Biochemist: What surface does this nanobody cover on its target, the archaeal DUF835 domain-containing protein?

Structural biologist: It lies across a helix face, a short strand and the neighboring loops, where hydrophobic side chains mix with charged ones. All the structures and binding effects we discuss are computed, not measured.

Biochemist: Here are the chains, numbered sequentially with no antibody scheme.

Target: MSSLLIITPVEKLQKKINKIVSSMQNCTGIYVSLNKTQKSIEETLKKNKIKTEKIFFIDCVTSEKQKEEVLHISPRDLEKLSYAISSFIKEIKGEKFLIIDALSTLLIYNDENKVAAFVKEIADYASENNARVIAFSPSTKGEELLNKIFNFFDKVEKEEDEIKTRKKQDLIY

Starting binder: QLQLVESGGGLVQAGGSMRLSCAASRNVPFYIMGWHRQAPGKQRELVAKIILAVTDYADSVKGRFTISRDNTKNTVYLQMNSLKVEDTAVYYCAAAEKNRGYDYWGQGTQVTVSS

In silico complex, binder last:
């Protein structure tokens, strides 16, 4: 199984997630939702004709008054989040994938070294347990974190904003 | 179908302890298993929930109650310590399948905490 870090403009993030999740509908998934509630993600995937029946959600966005049937984990509690992810990976039989949407959100609540250690732990555990990890990060946030973690992934994909790339300065200097 | 059977309720003095058990008719490791309670004249409320080994608690019971699970026995437990009179309620075991509400319920077991 391979691990993938996807760096993409914020406005293209969901389209990229949809494409990747759609390609893995035969596998059981674990979706760590750091940007949107579980309800919001499920509605978006459904509107894009992507089945969620094989996807388990860890909702890191819902406030303290959370739905009784939602697995909520505070984005401040990386130890609990890591334990939950590992528990799902251990118990799911066959092919499985993990979506982290999105890594930069963890920096609001945790220092970069703690987030980097969390990413390393998850990537190592997933590699040892035949789980594919796909982590997402906005292209304009968390550059120092990305520098610390890129070598934990088998592949790193970076997508530039097409509007911004049109404004490239020439580097005649 | 999934059947849930609670046991272990009864009468206990304030400050005491009690353990509830919920036997499931089959192994459902990916369901959220929850203990709910309904006190006289009140709405039913979630007390604790567990999926795999991940737990969460209502604020009113944090530090006093512990939910646990033994998948080899298809059983979920609620260890209740430092019981208070306001913990008096009928306690229900319930299960929620992914992306659905709590659709499976046990018959309930009475817990009465006397002063």
């Amino acid at each position: 199984m391979s691990s993938l870090l996807i760096i993409t403009p914020v406005e293209k993030l969901q389209k990229k997630i949809n494409k990747i999740v759609s390609s893995m509908q035969n596998c059981t998934g674990i979706y760590v939702s750091l940007n949107k509630t579980q309800k919001s993600i499920e509605e978006t995937l459904k509107k894009n004709k992507i089945k969620t029946e094989k996807i388990f959600f860890i909702d890191c966005v819902t406030s303290e008054k959370q739905k009784e049937e939602v697995l909520h984990i505070s984005p401040r509690d990386l130890e609990k989040l890591s334990y939950a992810i590992s528990s799902f990976i251990k118990e799911i039989k066959g092919e499985k994938f993990l979506i982290i949407d999105a890594l930069s959100t963890l920096l609001i609540y945790n220092d970069e070294n703690k987030v980097a250690a969390f990413v390393k732990e998850i990537a190592d555990y997933a590699s040892e347990n035949n789980a594919r990890v796909i982590a997402f990060s906005p292209s304009t946030k968390g550059e120092e974190l990305l520098n610390k973690i890129f070598n934990f992934f088998d592949k790193v994909e970076k997508e530039e904003d097409e509007i911004k790339t049109r404004k490239k300065q020439d580097l005649i200097y | 179908q999934l059947q849930l059977v609670e046991s272990g309720g009864g009468l206990v003095q304030a400050g005491g302890s009690m353990r509830l058990s919920c036997a499931a008719s089959r192994n459902v490791p990916f369901y959220i298993m929850g203990w709910h309670r309904q006190a006289p004249g009140k709405q039913r409320e979630l007390v604790a929930k567990i999926i795999l080994a991940v737990t969460d608690y209502a604020d009113s019971v944090k530090g006093r109650f512990t939910i646990s699970r033994d998948n080899t026995k298809n059983t979920v437990y609620l260890q209740m310590n430092s019981l208070k009179v306001e913990d008096t309620a009928v306690y229900y075991c319930a299960a929620a399948e992914k992306n659905r509400g709590y659709d499976y319920w046990g018959q309930g077991t009475q817990v009465t905490v006397s002063s």

Each step mutates the parent sequence, the best binder so far. What does Lys49Tyr do in CDR2?

Structural biologist: It ranks far worse. Lys49 hydrogen-bonds to the backbone of target Lys67, Glu68 and Val70, whereas the tyrosine variant cannot be placed reliably. A bulky ring probably cannot replace an ammonium group among those carbonyls.

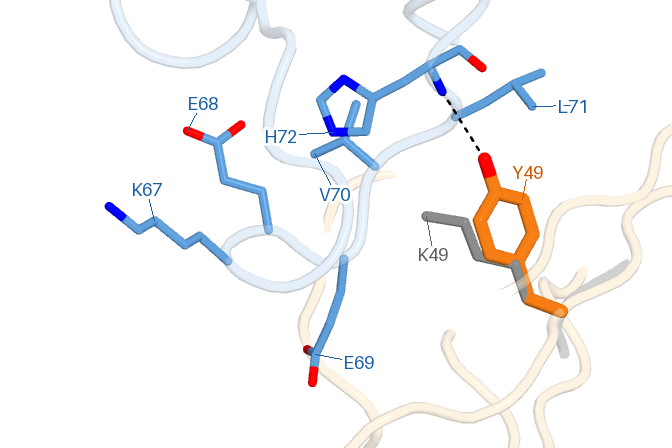
Lys49Tyr beside target residues Lys67 to His72, with the old side chain gray, the new one orange and the target's residues blue. In every panel, a dashed line is a polar contact in that particular model; some don't hold up in repeat predictions, and the text doesn't count them.

Biochemist: What about Gly101Ile with Tyr102Arg, in CDR3?

Structural biologist: The pair is expected to reduce affinity. Tyr102 rests against target Glu68 and Glu69 and bonds to the Glu68 backbone, while arginine finds no lasting partner. Binder Lys49 also loses its bond to that backbone. Position 101 only grazes the target either way, so the lost ring is a plausible cause, though untested alone.

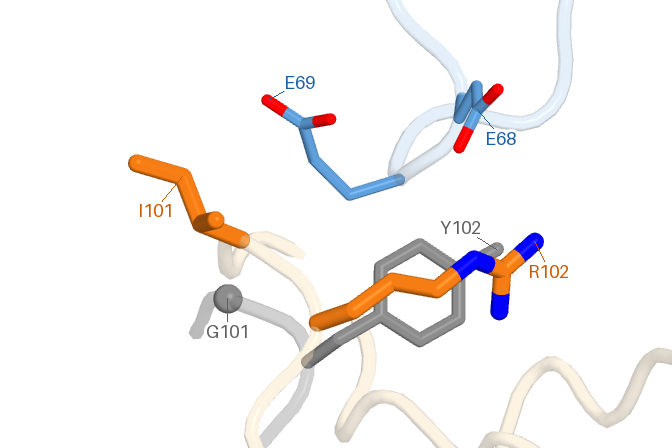
Gly101Ile and Tyr102Arg near target Glu68 and Glu69.

Biochemist: How does Leu52Ile fare in CDR2?

Structural biologist: It ranks better and becomes the parent sequence. Both isomers lie against Ser87, Phe88 and Glu91 on the target helix. Branching nearer the backbone may fit better, but the contacts don't explain the gain.

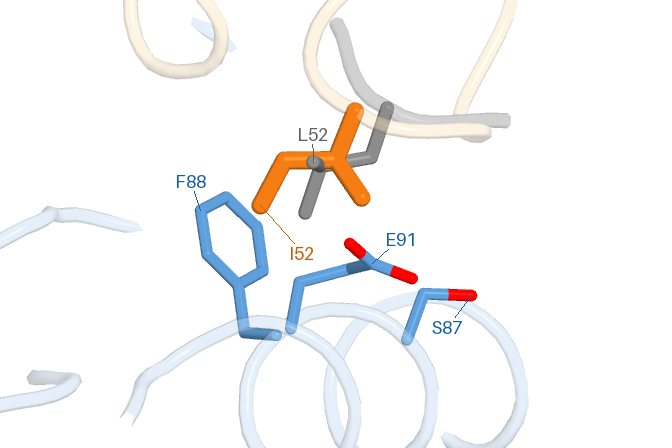
Leu52Ile with target Ser87, Phe88 and Glu91.

Biochemist: And Ile32Lys, in CDR1?

Structural biologist: That variant is much less likely to bind, by the model. Ile32 sits against target Glu69, and with lysine no dependable arrangement of the complex emerges. Despite the nearby acid, this spot may need compact nonpolar packing more than an opposite charge.

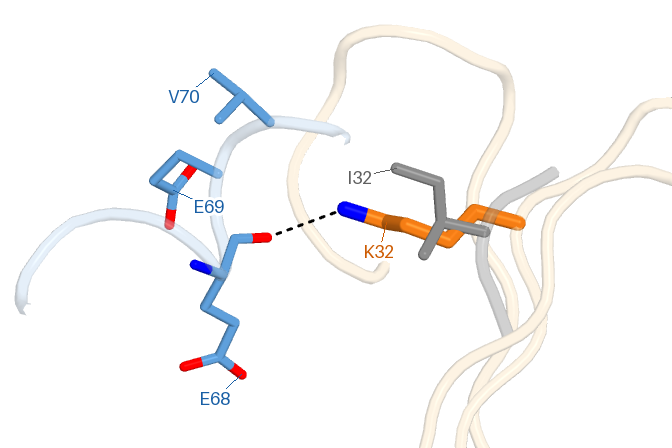
Ile32Lys beside target Glu68, Glu69 and Val70.

Biochemist: What happens with Thr55Pro in CDR2?

Structural biologist: It is predicted to destabilize the complex greatly. The Thr55 backbone hydrogen-bonds to target Lys80, while proline merely brushes Lys80 and Tyr83. Binder Asn99 and Tyr102 lose contacts too. Proline lacks an amide hydrogen and restricts the backbone, which may distort this stretch.

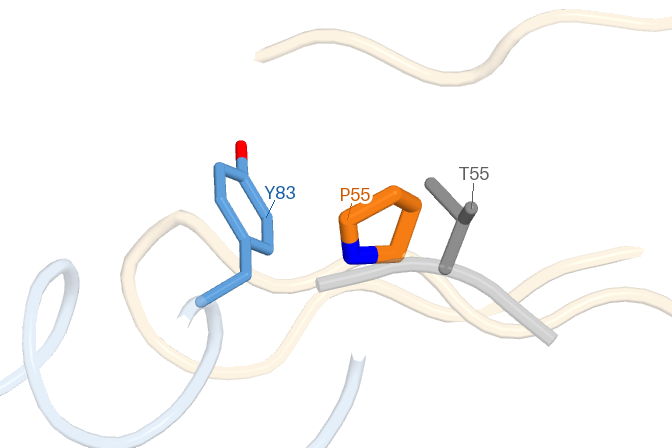
Thr55Pro near target Tyr83.

Biochemist: What does the step to Tyr102Phe give?

Structural biologist: It is expected to enhance affinity, and joins the parent sequence. The ring stays against target Glu68, although the backbone hydrogen bond goes, as does the Glu69 contact in this prediction. The hydroxyl seems dispensable, perhaps because its bond does not repay the cost of shedding water.

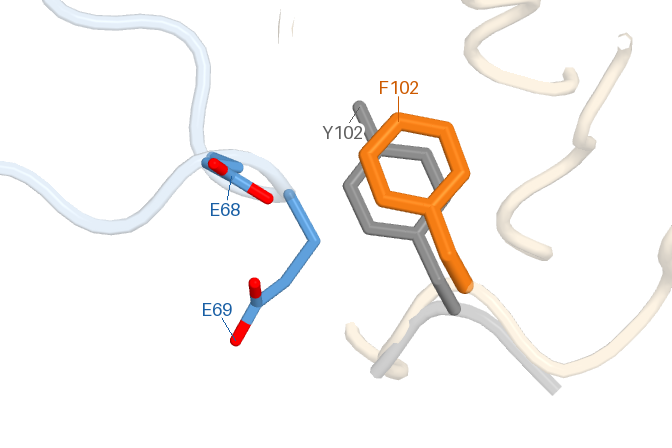
Tyr102Phe with target Glu68 and Glu69.

Biochemist: How about Asp56Lys, in CDR2?

Structural biologist: This ranks far worse. In the parent sequence, Asp56 forms a salt bridge with target Lys80; the mutant has no trustworthy docked structure. Reversing the charge probably turns attraction into repulsion.

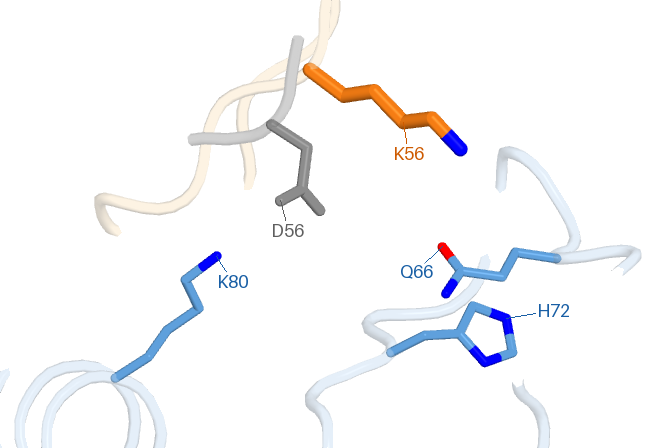
Asp56Lys among target Gln66, His72 and Lys80.

Biochemist: And Asn99Ser, in CDR3?

Structural biologist: By the model, it is less likely to bind. Asn99 hydrogen-bonds to target Gln38, Glu42 and the Ile55 backbone, and nestles against Glu42 and Phe57. Serine makes only glancing contacts, apparently too short to span these partners. Binder Lys98 gains a bond to the target's Thr52 backbone, but that is not enough.

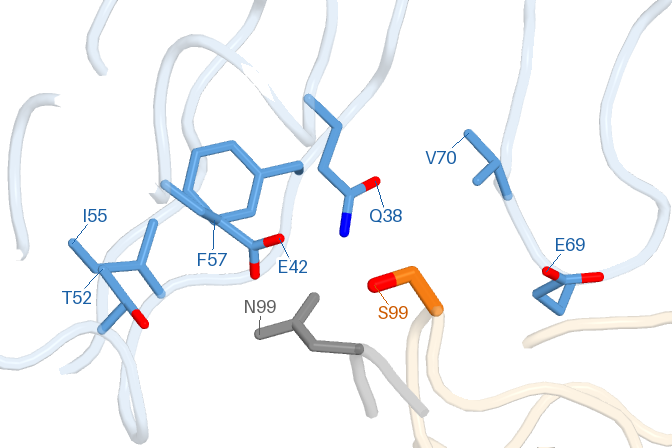
Asn99Ser with target residues including Gln38, Glu42, Ile55 and Phe57.

Biochemist: What comes of Pro29Val in CDR1 with Lys98Leu in CDR3?

Structural biologist: They rank about the same, so the parent sequence stays. Pro29 skims target Glu91, and valine has no consistent contact. Leu98 gives up lysine's bond to the target's Glu53 backbone but lies along Lys54, Ile55 and Phe56. Binder Phe30 and Thr55 also lose contacts, so gains and losses may cancel.

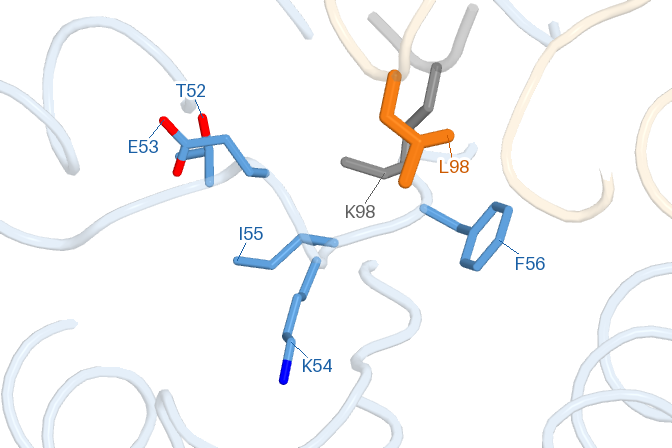
Lys98Leu alongside target residues Thr52 to Phe56.

Biochemist: And Phe30Leu in CDR1 together with Ile52Leu?

Structural biologist: Predicted affinity is essentially unchanged, and neither is kept. Phe30 touches target Phe56, Glu91 and Ile92, while Leu30 reaches only Phe56. Binder Leu52 leaves target Ser87 and picks up Phe56 and Ile92, possibly filling space the ring vacates. Neighboring CDR2 contacts shift as well.

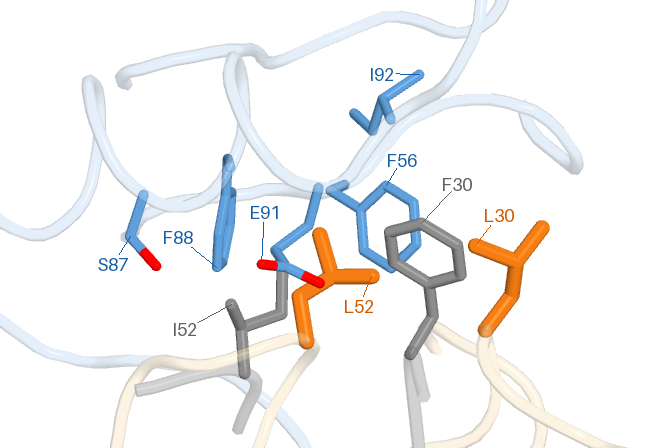
Phe30Leu and Ile52Leu with target Phe56, Ser87, Phe88, Glu91 and Ile92.

Biochemist: What about Pro29Arg with Gly101Ala?

Structural biologist: Together they are predicted to stabilize the complex, and both enter the parent sequence. Where proline hardly reaches target Glu91, arginine lies against it and forms a salt bridge. Ala101, like glycine, just grazes target Glu69. The binder's Ala53 gains a backbone bond to target Tyr83, while its Phe30 loses target Ile92. The salt bridge is an appealing explanation, but neither mutation is tested alone.

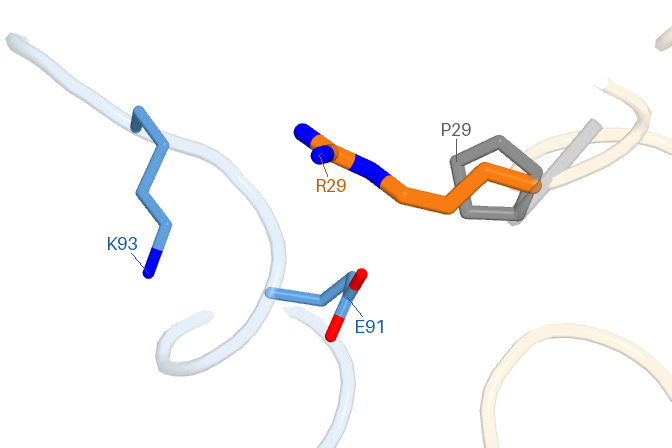
Pro29Arg near target Glu91 and Lys93.

Biochemist: How does Asn99Asp do?

Structural biologist: It is expected to reduce affinity sharply. Aspartate keeps the bond to target Gln38 but loses asparagine's bonds to the Thr52 and Ile55 backbone and its contact with Phe57. It also puts a negative charge beside target Glu42. The shape is similar, so the missing donor and the repulsion are the likely causes.

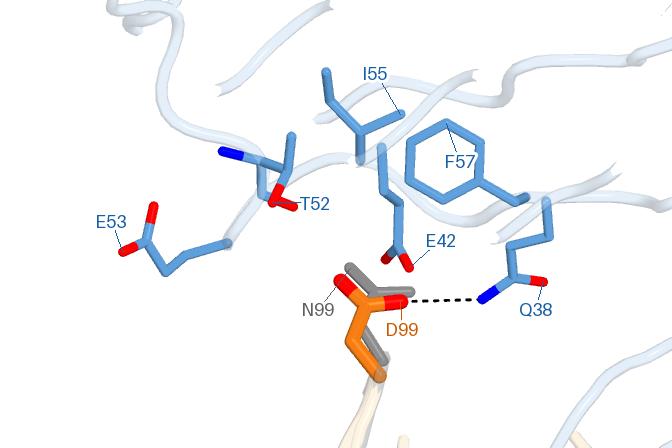
Asn99Asp with target Gln38, Glu42, Thr52, Ile55 and Phe57.

Biochemist: And Asn99Pro?

Structural biologist: It ranks far worse than the parent sequence. Of asparagine's contacts, only the packing against target Glu42 survives, and binder Ala53 loses its bond to target Tyr83. As with serine and aspartate, the result suggests a need for the amide's reach and hydrogen bonding.

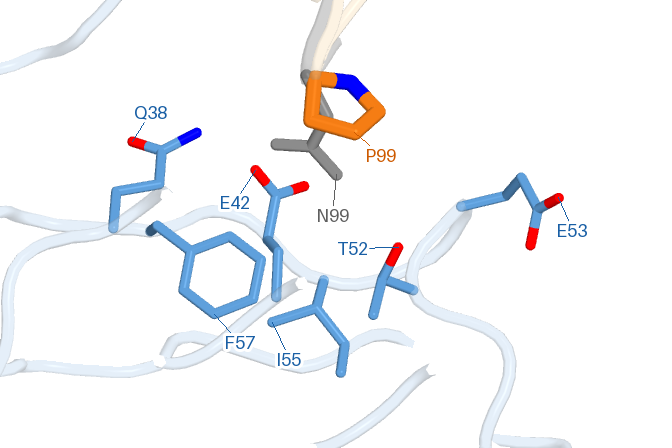
Asn99Pro amid target Gln38, Glu42, Thr52, Ile55 and Phe57.

Biochemist: What does Ala53Val do in CDR2?

Structural biologist: The design becomes much less likely to bind, by the model. Valine still leans on target Tyr83 but lacks alanine's backbone bond to it, and binder Arg29 no longer packs against target Glu91. The added bulk may nudge the loop away from the helix.

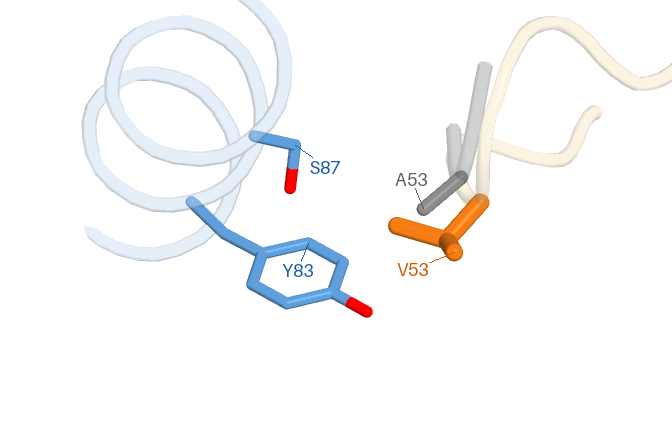
Ala53Val beside target Tyr83 and Ser87.

Biochemist: What of the step combining Thr55Asp and Phe102Lys?

Structural biologist: It is predicted to destabilize the complex severely. Asp55 retains the backbone bond to target Lys80, but Lys102 holds neither of the ring's partners, target Glu68 and Glu69. Binder His36 and Lys49 also lose their bonds to Glu68, although Arg100 now meets Glu69. This echoes the Arg102 variant, but Asp55 may share the blame.

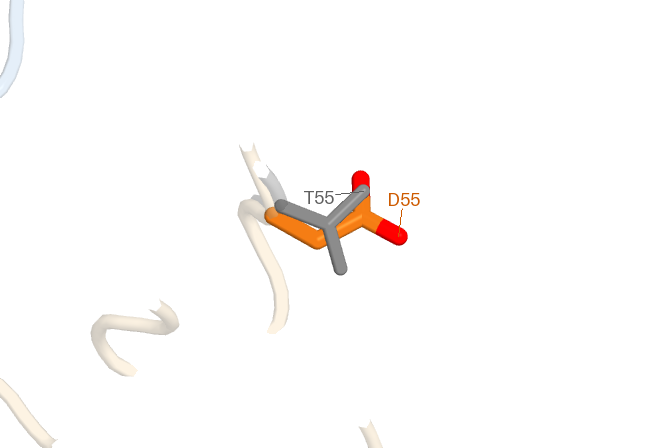
Thr55Asp, with no target residue near enough to be drawn.

Biochemist: And Lys98Glu with Phe102Gln?

Structural biologist: That combination ranks far worse. In the parent sequence, Lys98 engages target Glu53 and Phe56, and Phe102 covers target Glu68 and Glu69. The mutant's placement is too uncertain to read contacts from. An acid near target glutamates and the loss of the ring could both contribute.

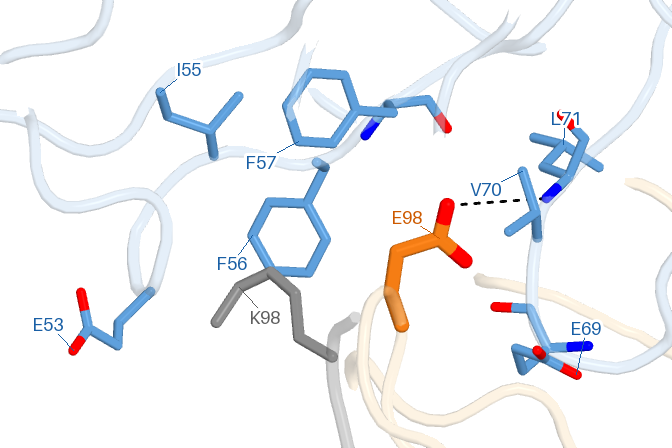
Lys98Glu with target residues including Glu53, Phe56 and Glu69.

Biochemist: How about Ile51Val, in CDR2?

Structural biologist: It is expected to reduce affinity greatly. Both side chains touch target Leu71 and Phe88, so the local contacts hardly explain so large an effect. Losing a carbon may loosen the fit and shift the binder, since its Arg29 stops packing against target Glu91 and its Ala53 loses the bond to target Tyr83.

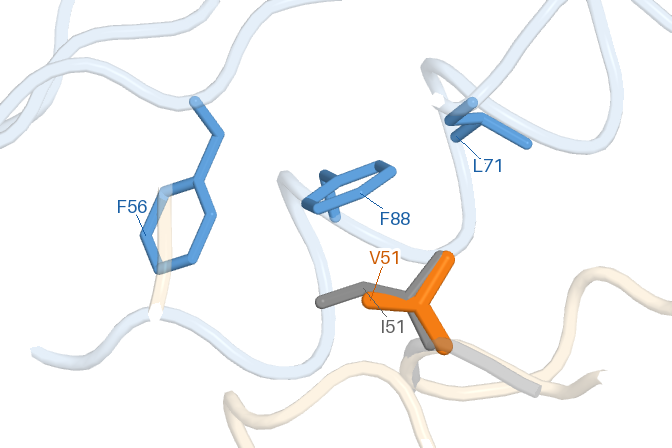
Ile51Val with target Phe56, Leu71 and Phe88.

Biochemist: What happens with Lys98Tyr?

Structural biologist: It ranks worse. Tyrosine keeps target Phe56, adds Phe57, and trades the backbone bond at Glu53 for one at Phe57. Meanwhile binder Asn99 loses its bond to target Gln38 and its packing against Glu42, and binder Ala53 loses its backbone bond. The ring seems to gain contacts at its neighbor's expense.

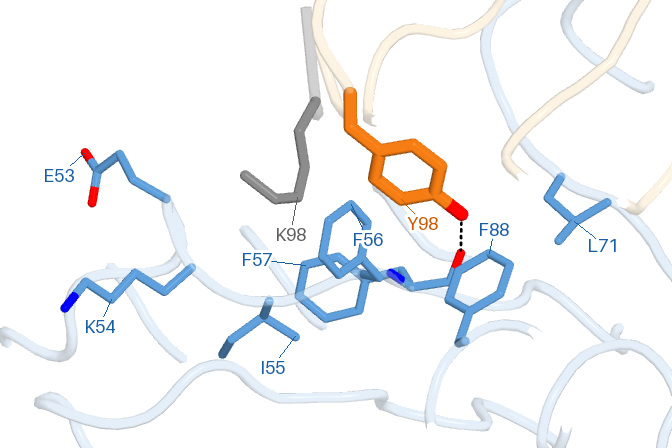
Lys98Tyr near target Glu53 to Phe57, Leu71 and Phe88.

Biochemist: Which design is best overall?

Structural biologist: The one carrying Pro29Arg, Leu52Ile, Gly101Ala and Tyr102Phe. It ranks far better than the start, and its interface is predicted with confidence.

Final binder: QLQLVESGGGLVQAGGSMRLSCAASRNVRFYIMGWHRQAPGKQRELVAKIIIAVTDYADSVKGRFTISRDNTKNTVYLQMNSLKVEDTAVYYCAAAEKNRAFDYWGQGTQVTVSS

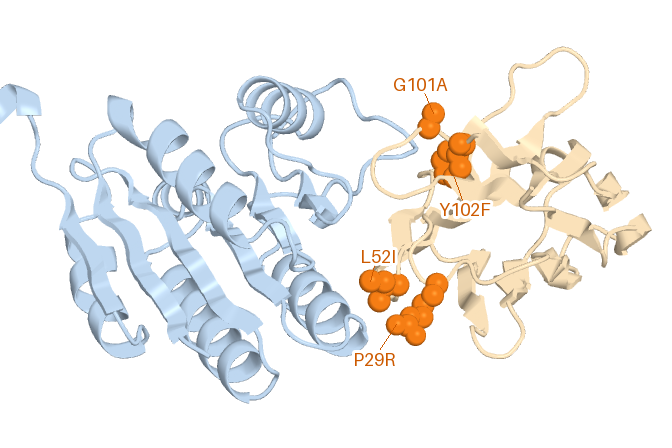
The whole final complex, with the target pale blue, the binder pale orange and side chains that differ from the start as orange spheres.

Biochemist: So what does this target want from a binder?

Structural biologist: Around target Leu71, Tyr83 and Phe88, the predictions favor closely sized nonpolar side chains: isoleucine at binder positions 51 and 52, and a small alanine at 53. Along the same helix they favor complementary charges, with binder Asp56 facing target Lys80 and, less certainly, binder Arg29 facing target Glu91.

At the target's Glu68 loop, they favor a binder with Lys49 bonding to the backbone, and with Ile32 and Phe102 supplying nonpolar packing. Framework His36 and Leu46 also touch that loop, though neither is varied. Between target Gln38, Glu42 and the strand, the favored group is the neutral amide of binder Asn99. Binder positions 30 and 98 both meet target Phe56 and tolerate leucine, at least in the pairs tried.

The predictions argue against proline at binder positions 55 and 99, an acid or a shorter side chain at 99, a positive charge at 56, tyrosine at 49 or 98, and valine at 51 or 53. They also discourage trading the packing at 32 or 102 for a positive charge simply because the target loop is acidic.